The site on this DUF2171 domain-containing protein posed a mixed chemical problem: a binder had to satisfy a polar, glutamine-rich helix and the loop after it while covering nearby leucine, proline and tyrosine side chains. All structures and binding effects here were predicted by computation, not measured.

Target sequence: MTMQSQIKPGMPVKCANGMDHGQVDSVDGEYIKLTNDDSGQAHWLPLSAVDHVDEHVHLNLNHEQVHQQWLSQDPHPQHRP

Starting antibody Fv: VH: EVKLHQSGAELVNPGASVKISCKAPGYDITTFNIEWVKQRPGHGLEWIGEIDPGYGYINYNEKFKDKATFTADTSSNTAYMQLSSLTSDDSAVYYCAKDAFYYWGQGTTVTVSS VL: DIELTQSPSSMYASLGERVTITCKASQDISKYLNWFQQKPGKSPKTLIYHASYLKDGVPSRFSGSGSGQDYSLIISSLEFEDMGIYYCLQHKSSPWTFGGGTKLELK

The two are predicted to dock like this:
């Protein structure tokens, strides 16, 4: 079972020092998309930022690094089959 | 495409201060961090520091901590960098960038006269 | 501070040629490396995010690879508009640092 296949929409996301960073919205093989429950604001991190998965998605970035590294815009805004 | 808009070129006297603005029209600056970069001919690119107005953090490169001051006005979606006590070494093009340098502003040229 | 060493510092290449530019970090940066292109009088333009992720709208002749300390930018078939200066940046460990640049000129 791949790490990506363990990541499900709605799962809570935590940084390396245990702080919450929203929930999983989707994963596309390059990025994990996170959303904030209250605002619906999305952010994107490289999938390699995921350290491991249990009942949460655990990032290998600390709280500050998450804010320093995530994108606030969809890096792939267009989909075509 | 996302575009960062910076204020125009500045010609200033030694010892003065200058304040450079950076806007992201259509985007809420509380949702991303803003990076500041200096470029001089022959000195390449230097990271000055960053501000995340929504998260509330400011990080300065130690080399610039006594030179640069970052602020943001969330009501106008504008980030600012003030450079103080200007010398000829501060003559450069200054860039803002967002989202870990994924998007760049057009640059602001500062020329410190003698 | 993490030092990035780009090679070569400058080069000439012919249209259609495969071009490789390298960036070596002084320590592991875990693919937190971006590539930029800068043309005279213009701001840097992001080509590659996270070592190998092509930014949307960047031509597919550009690609990036690497891990750990060793990274490469590849242009599979050089075009006239690819002339300029290429920079790498690490954003693994603060302070963020840039490579010294690689000037690419038409032969």
């Amino acid at each position: 079972m791949t790490m990506q296949s363990q990541i499900k929409p709605g799962m809570p996301v935590k940084c390396a020092n245990g702080m919450d960073h929203g929930q999983v919205d989707s994963v596309d093989g390059e990025y994990i998309k996170l959303t904030n429950d209250d605002s619906g604001q999305a952010h994107w991190l490289p999938l390699s930022a995921v350290d491991h998965v249990d009942e949460h998605v655990h990032l290998n970035l600390n709280h500050e690094q998450v804010h320093q590294q995530w994108l606030s815009q969809d890096p792939h805004p267009q989909h075509r089959p | 495409e996302v575009k960062l808009h910076q204020s125009g070129a500045e010609l200033v006297n030694p010892g003065a201060s200058v304040k450079i603005s950076c806007k992201a029209p259509g985007y809420d600056i509380t949702t991303f961090n803003i990076e500041w970069v200096k470029q001089r001919p022959g000195h390449g690119l230097e990271w000055i520091g960053e501000i995340d107005p929504g998260y509330g953090y400011i990080n300065y490169n130690e080399k610039f901590k006594d030179k640069a001051t970052f602020t943001a006005d969330t009501s106008s979606n504008t980030a600012y960098m003030q450079l103080s006590s200007l010398t000829s070494d501060d003559s450069a093009v200054y860039y803002c960038a967002k989202d870990a340098f994924y998007y760049w502003g057009q640059g602001t040229t500062v020329t410190v006269s003698s | 501070d993490i030092e990035l060493t780009q090679s070569p510092s400058s080069m000439y290449a012919s249209l259609g040629e495969r071009v490789t530019i390298t960036c070596k970090a002084s320590q592991d940066i875990s693919k937190y490396l971006n590539w930029f292109q800068q043309k005279p009088g213009k701001s840097p333009k992001t080509l590659i995010y996270h070592a190998s992720y092509l930014k949307d709208g960047v031509p597919s002749r550009f690609s990036g690879s690497g891990s750990g300390q060793d990274y490469s930018l590849i242009i599979s078939s050089l075009e006239f508009e690819d002339m300029g200066i290429y920079y790498c940046l690490q954003h693994k460990s603060s302070p963020w640092t840039f490579g010294g640049g690689t000037k690419l000129e038409l032969k």

Numbering is sequential along each chain. Binder residues are marked VH or VL; all others belong to the target.

## Variant 1: VL 53

Swapping Y to F at VL position 53 raised predicted affinity. This CDR-L2 ring still lay against target E30, Y31 and P46, but lost its hydrogen bond to the E30 backbone, suggesting that the hydroxyl was dispensable. Elsewhere, VH Y57 gained a hydrogen bond to E64 and VH Y55 lost one to H63. The swap entered the parent sequence.

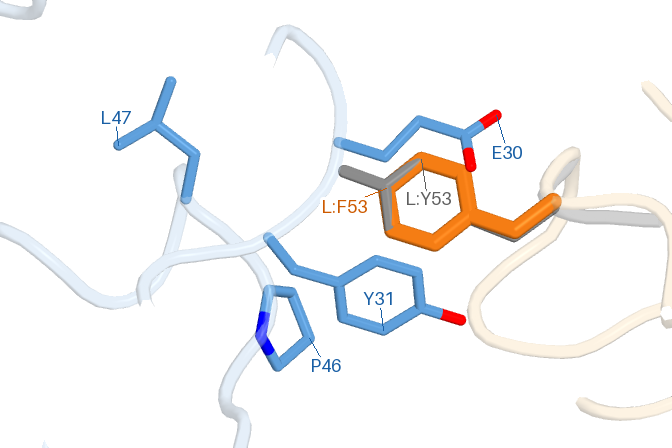
Y to F at VL 53, with the old side chain gray, the new one orange, and target E30, Y31, P46 and L47 blue. Each close-up shows one of several predicted models, with close polar atoms joined by dashes; the text follows the consensus of the predictions, so the two can differ.

## Variant 2: VL 92

K to I at VL position 92, in CDR-L3, left predicted binding about level and was not kept. Lysine had grazed Q69, and isoleucine only brushed L61, Q65 and Q69, probably burying little surface. The bond from VH Y57 to E64 disappeared.

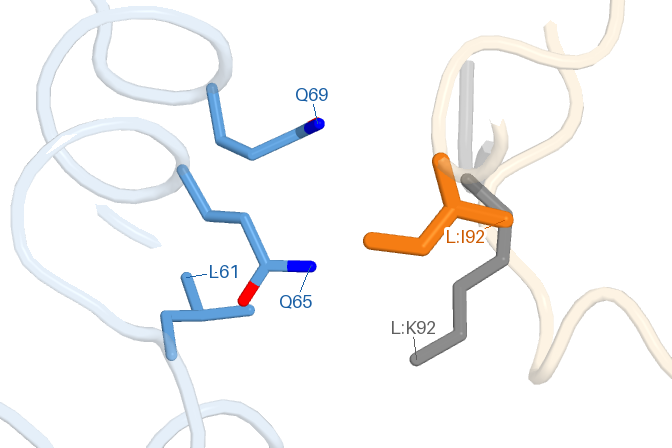
K to I at VL 92, beside target L61, Q65 and Q69.

## Variant 3: VH 52

D to E at VH position 52, in CDR-H2, was predicted to impair binding and was dropped. The longer acid hydrogen-bonded to and rested against H67, which aspartate had scarcely reached, so the contacts did not explain the decline.

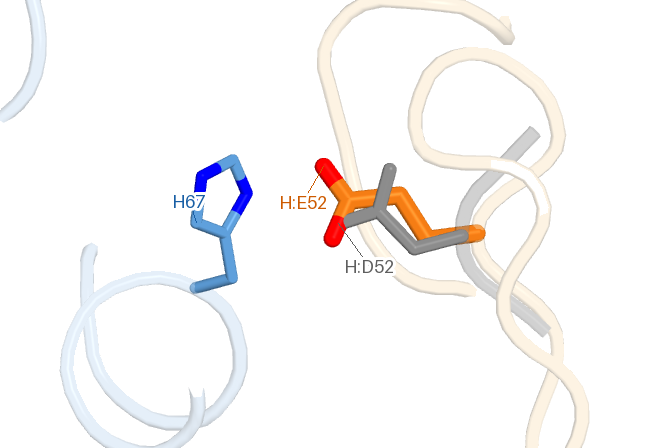
D to E at VH 52, beside target H67.

## Variant 4: VL 49

The predicted effect of Y to H at VL position 49 was positive. This framework tyrosine had contacted Y31, P46 and L71 and hydrogen-bonded to the Q69 backbone. Histidine stayed against Y31 and L71 and bonded to Y31 instead, so a smaller polar ring may have fitted better. The swap was carried forward.

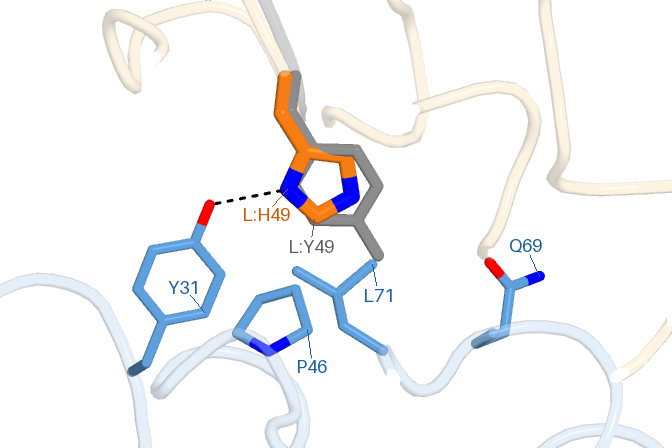
Y to H at VL 49, among target Y31, P46, Q69 and L71.

## Variant 5: VH 103

Predicted affinity hardly moved with Y to N at VH position 103, in CDR-H3. A hydrogen bond replaced ring packing at Q73, which also gained contacts with VH D99 and VH Y102, while VH F32 left S72. These changes may have cancelled, and the parent sequence stood.

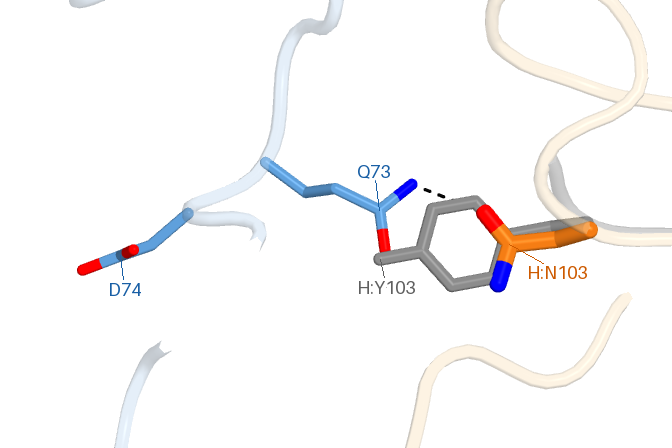
Y to N at VH 103, near target Q73 and D74.

## Variant 6: VH 27 and 57

With Y to Q at VH position 27 and Y to V at VH position 57, the variant was expected to be a stronger binder. In CDR-H1, packing against Q73 dwindled to a light touch; in CDR-H2, valine grazed E64 where tyrosine had grazed E64 and Q68.

VH D52 gained a hydrogen bond to H67, and VH E50 settled against Q68, though close to the like-charged E64. VH Y55 lost its packing against E64. The benefit may have been indirect, and neither swap could be credited alone. Both were kept.

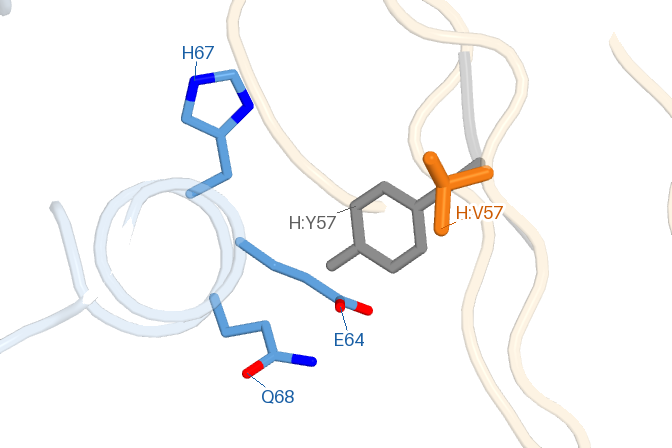
Y to V at VH 57, near target E64, H67 and Q68.

## Variant 7: VH 52

On the new parent sequence, D to E at VH position 52 had a neutral predicted effect and was not adopted. Aspartate now already bonded to H67; glutamate kept that bond and added packing, while VH Y55 lost its packing against H63. Extra length helped in neither background.

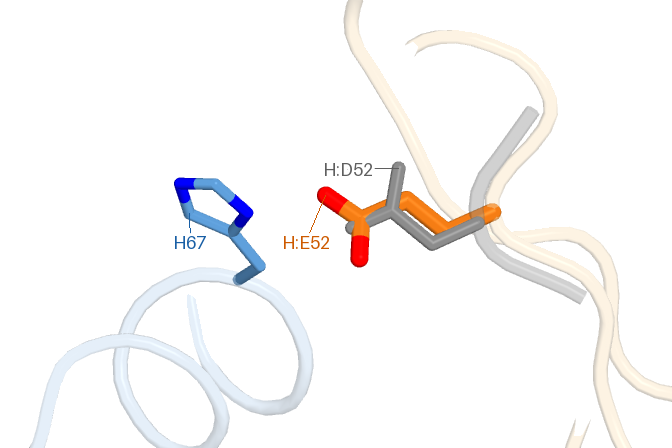
D to E at VH 52, with target H67.

## Variant 8: VH 99 and VL 53

Predicted affinity fell sharply with D to N at VH position 99 plus F to Y at VL position 53. The CDR-H3 aspartate had lain against L71 and S72, bonding to both the side chain and backbone of S72. Asparagine kept those bonds and added one to the W70 backbone, while the VL ring kept its neighbours.

VH T31 traded Q41 and H43 for W70, and VH N33 and VH D52 gained packing on the helix. Losing the charge may have shifted the fit, but the restored hydroxyl could also have contributed. Both swaps were discarded.

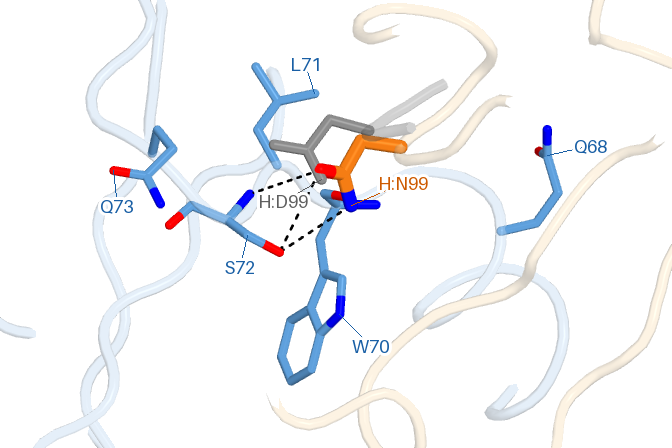
D to N at VH 99, with target Q68, W70, L71, S72 and Q73.

## Variant 9: VL 56

D to E at VL position 56, in CDR-L2, made little difference to predicted binding and was set aside. Glutamate stayed against P77 but gave up the hydrogen bond and packing with H76, which apparently mattered little.

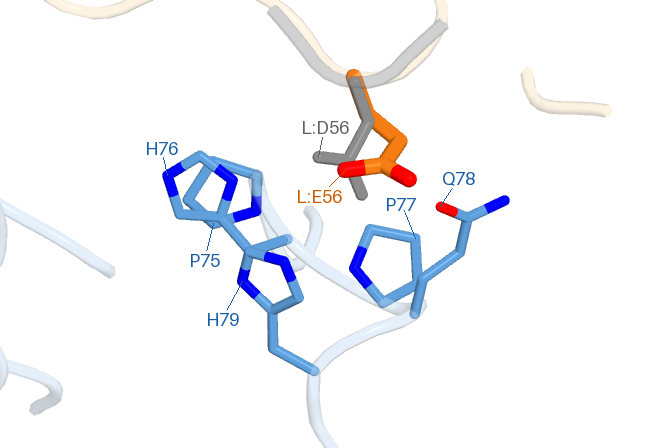
D to E at VL 56, beside target P75 through H79.

## Variant 10: VH 99

D to T at VH position 99 was predicted to impair binding severely and was rejected. The complex could not be modelled reliably, leaving the new contacts unknown. A neutral, branched threonine plausibly could not reproduce aspartate's hold on S72.

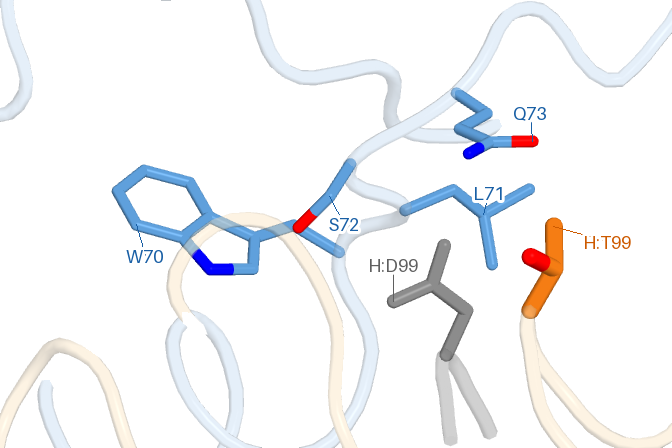
D to T at VH 99, with target W70 through Q73.

## Variant 11: VL 50

H to F at VL position 50, in CDR-L2, left predicted affinity essentially unchanged. Both rings covered P46, and phenylalanine replaced a hydrogen bond to S48 with packing, perhaps an even trade. The parent sequence kept histidine.

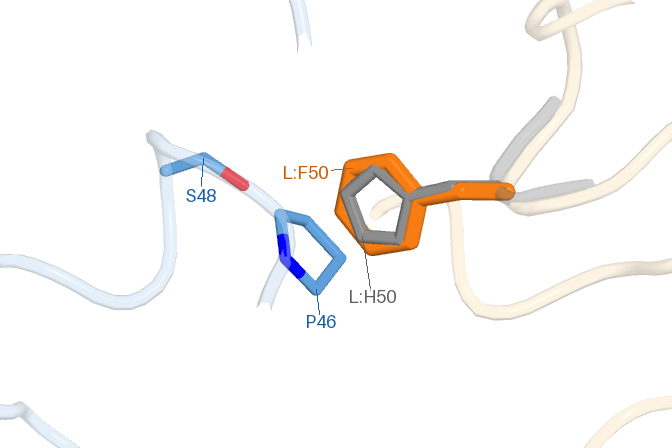
H to F at VL 50, beside target P46 and S48.

## Variant 12: VH 98 and VL 53

Combining K to E at VH position 98 with F to I at VL position 53 had a strongly negative predicted effect. The CDR-H3 charge reversal moved a hydrogen bond from S72 to Q73, isoleucine held E30 and Y31 but lost P46, and VH E50 stopped packing against Q68. Either swap could have been responsible; neither was kept.

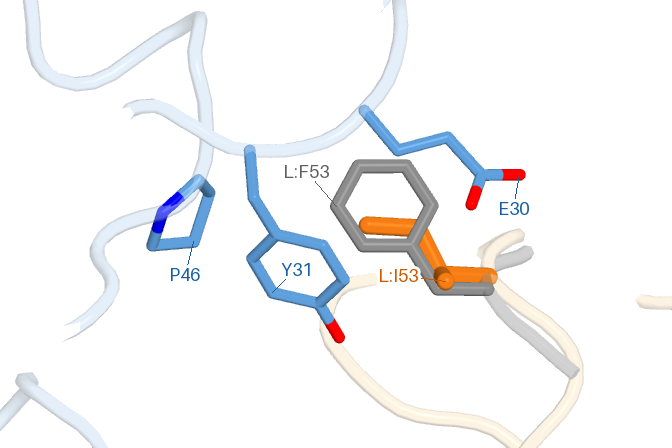
F to I at VL 53, with target E30, Y31 and P46.

## Variant 13: VL 56 and 96

Predicted binding held about steady with D to K at VL position 56 and W to K at VL position 96. The first lysine kept P77 but lost H76; the second, in CDR-L3, only skimmed Q68, where tryptophan had packed. A new bond from VH D99 to the Q73 backbone may have compensated. The parent sequence was retained.

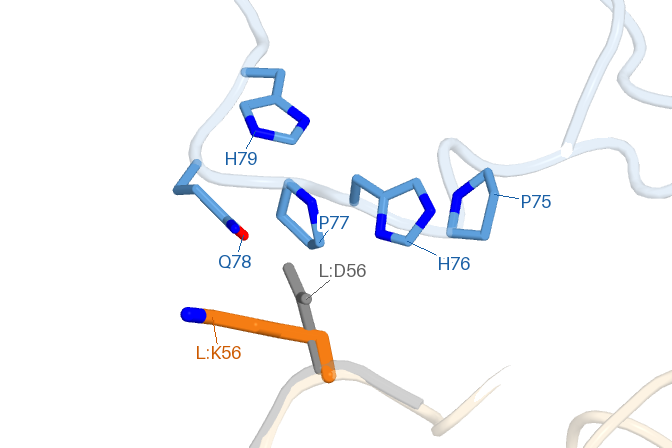
D to K at VL 56, beside target P75 through H79.

## Variant 14: VL 91

H to Q at VL position 91, in CDR-L3, was expected to give a weaker binder and was dropped. Its backbone still bonded to Q69, but the side-chain bond moved from Q69 to the Q68 backbone, and VH A100 no longer lay against Q69. A looser hold on that glutamine was a likely cause.

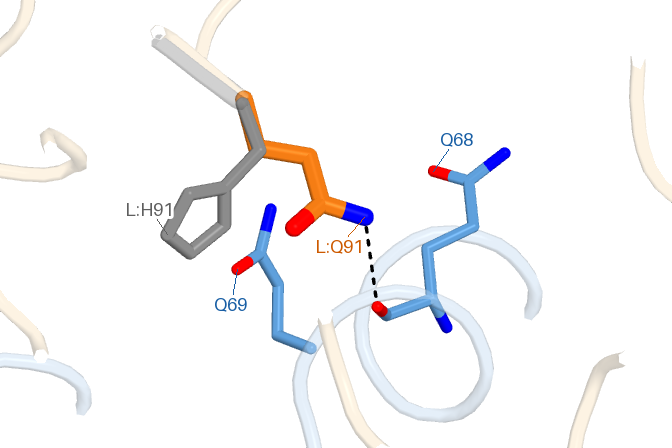
H to Q at VL 91, with target Q68 and Q69.

## Variant 15: VH 33 and 99

With N to R at VH position 33 and D to T at VH position 99, predicted affinity fell steeply, and the pair was rejected. The CDR-H1 asparagine had only brushed H67 and Q68, and no trustworthy arrangement emerged to show new contacts. Threonine alone had fared similarly, so arginine's effect remained unknown.

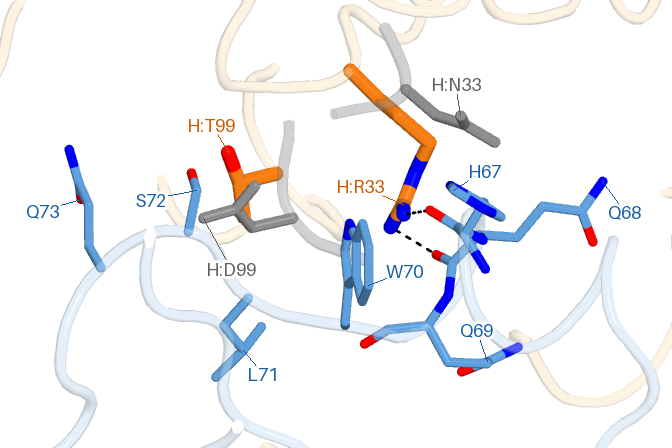
N to R at VH 33 and D to T at VH 99, with target H67 through Q73.

## Variant 16: VH 31 and 32

T to D at VH position 31 with F to R at VH position 32 was expected to make a much weaker binder. In CDR-H1, aspartate lost threonine's packing against Q41, bonded to H43 through its side chain instead of its backbone, and made a backbone bond to W70. Arginine barely reached W70 and S72, whereas phenylalanine had rested on S72. VH D52 also lost its H67 bond. The swaps' effects could not be separated, and both were dropped.

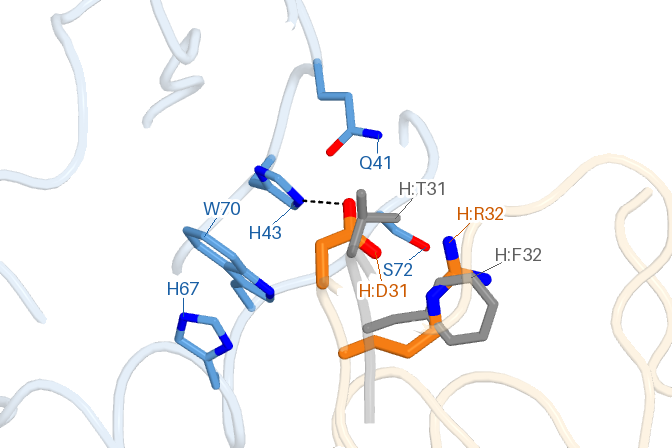
T to D at VH 31 and F to R at VH 32, with target Q41, H43, H67, W70 and S72.

## The resulting design

Variant 6 was the best overall, with predicted binding far stronger than at the start. It carried Y to Q at VH position 27, Y to V at VH position 57, Y to H at VL position 49 and Y to F at VL position 53.

Final sequence: VH: EVKLHQSGAELVNPGASVKISCKAPGQDITTFNIEWVKQRPGHGLEWIGEIDPGYGVINYNEKFKDKATFTADTSSNTAYMQLSSLTSDDSAVYYCAKDAFYYWGQGTTVTVSS VL: DIELTQSPSSMYASLGERVTITCKASQDISKYLNWFQQKPGKSPKTLIHHASFLKDGVPSRFSGSGSGQDYSLIISSLEFEDMGIYYCLQHKSSPWTFGGGTKLELK

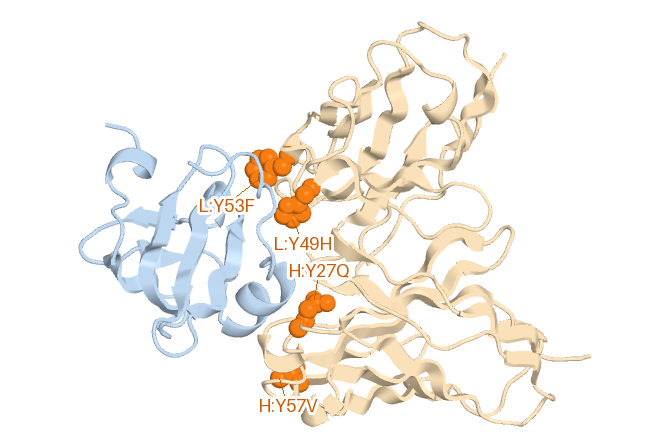
The whole final complex, with the target pale blue, the binder pale orange and side chains that differ from the start as orange spheres.

The predictions favored a polar grip on target Q69 and S72, through histidine at VL 91 and aspartate at VH 99. Over the target's Y31, P46 and L71 patch, they preferred histidine at VL 49 and phenylalanine at VL 53 to tyrosines. Aspartate sufficed at VH 52, opposite H67. Paired swaps gave less direct support for VH Q27 and VH V57, and for preserving VH T31, VH F32 and VH K98.

VL 50, 56, 92 and 96 and VH 103 tolerated the replacements tried, without gain. The predictions argued against threonine at VH 99, glutamine at VL 91 and, more tentatively, other charge changes at VH 31, 32, 98 and 99, even where new hydrogen bonds appeared.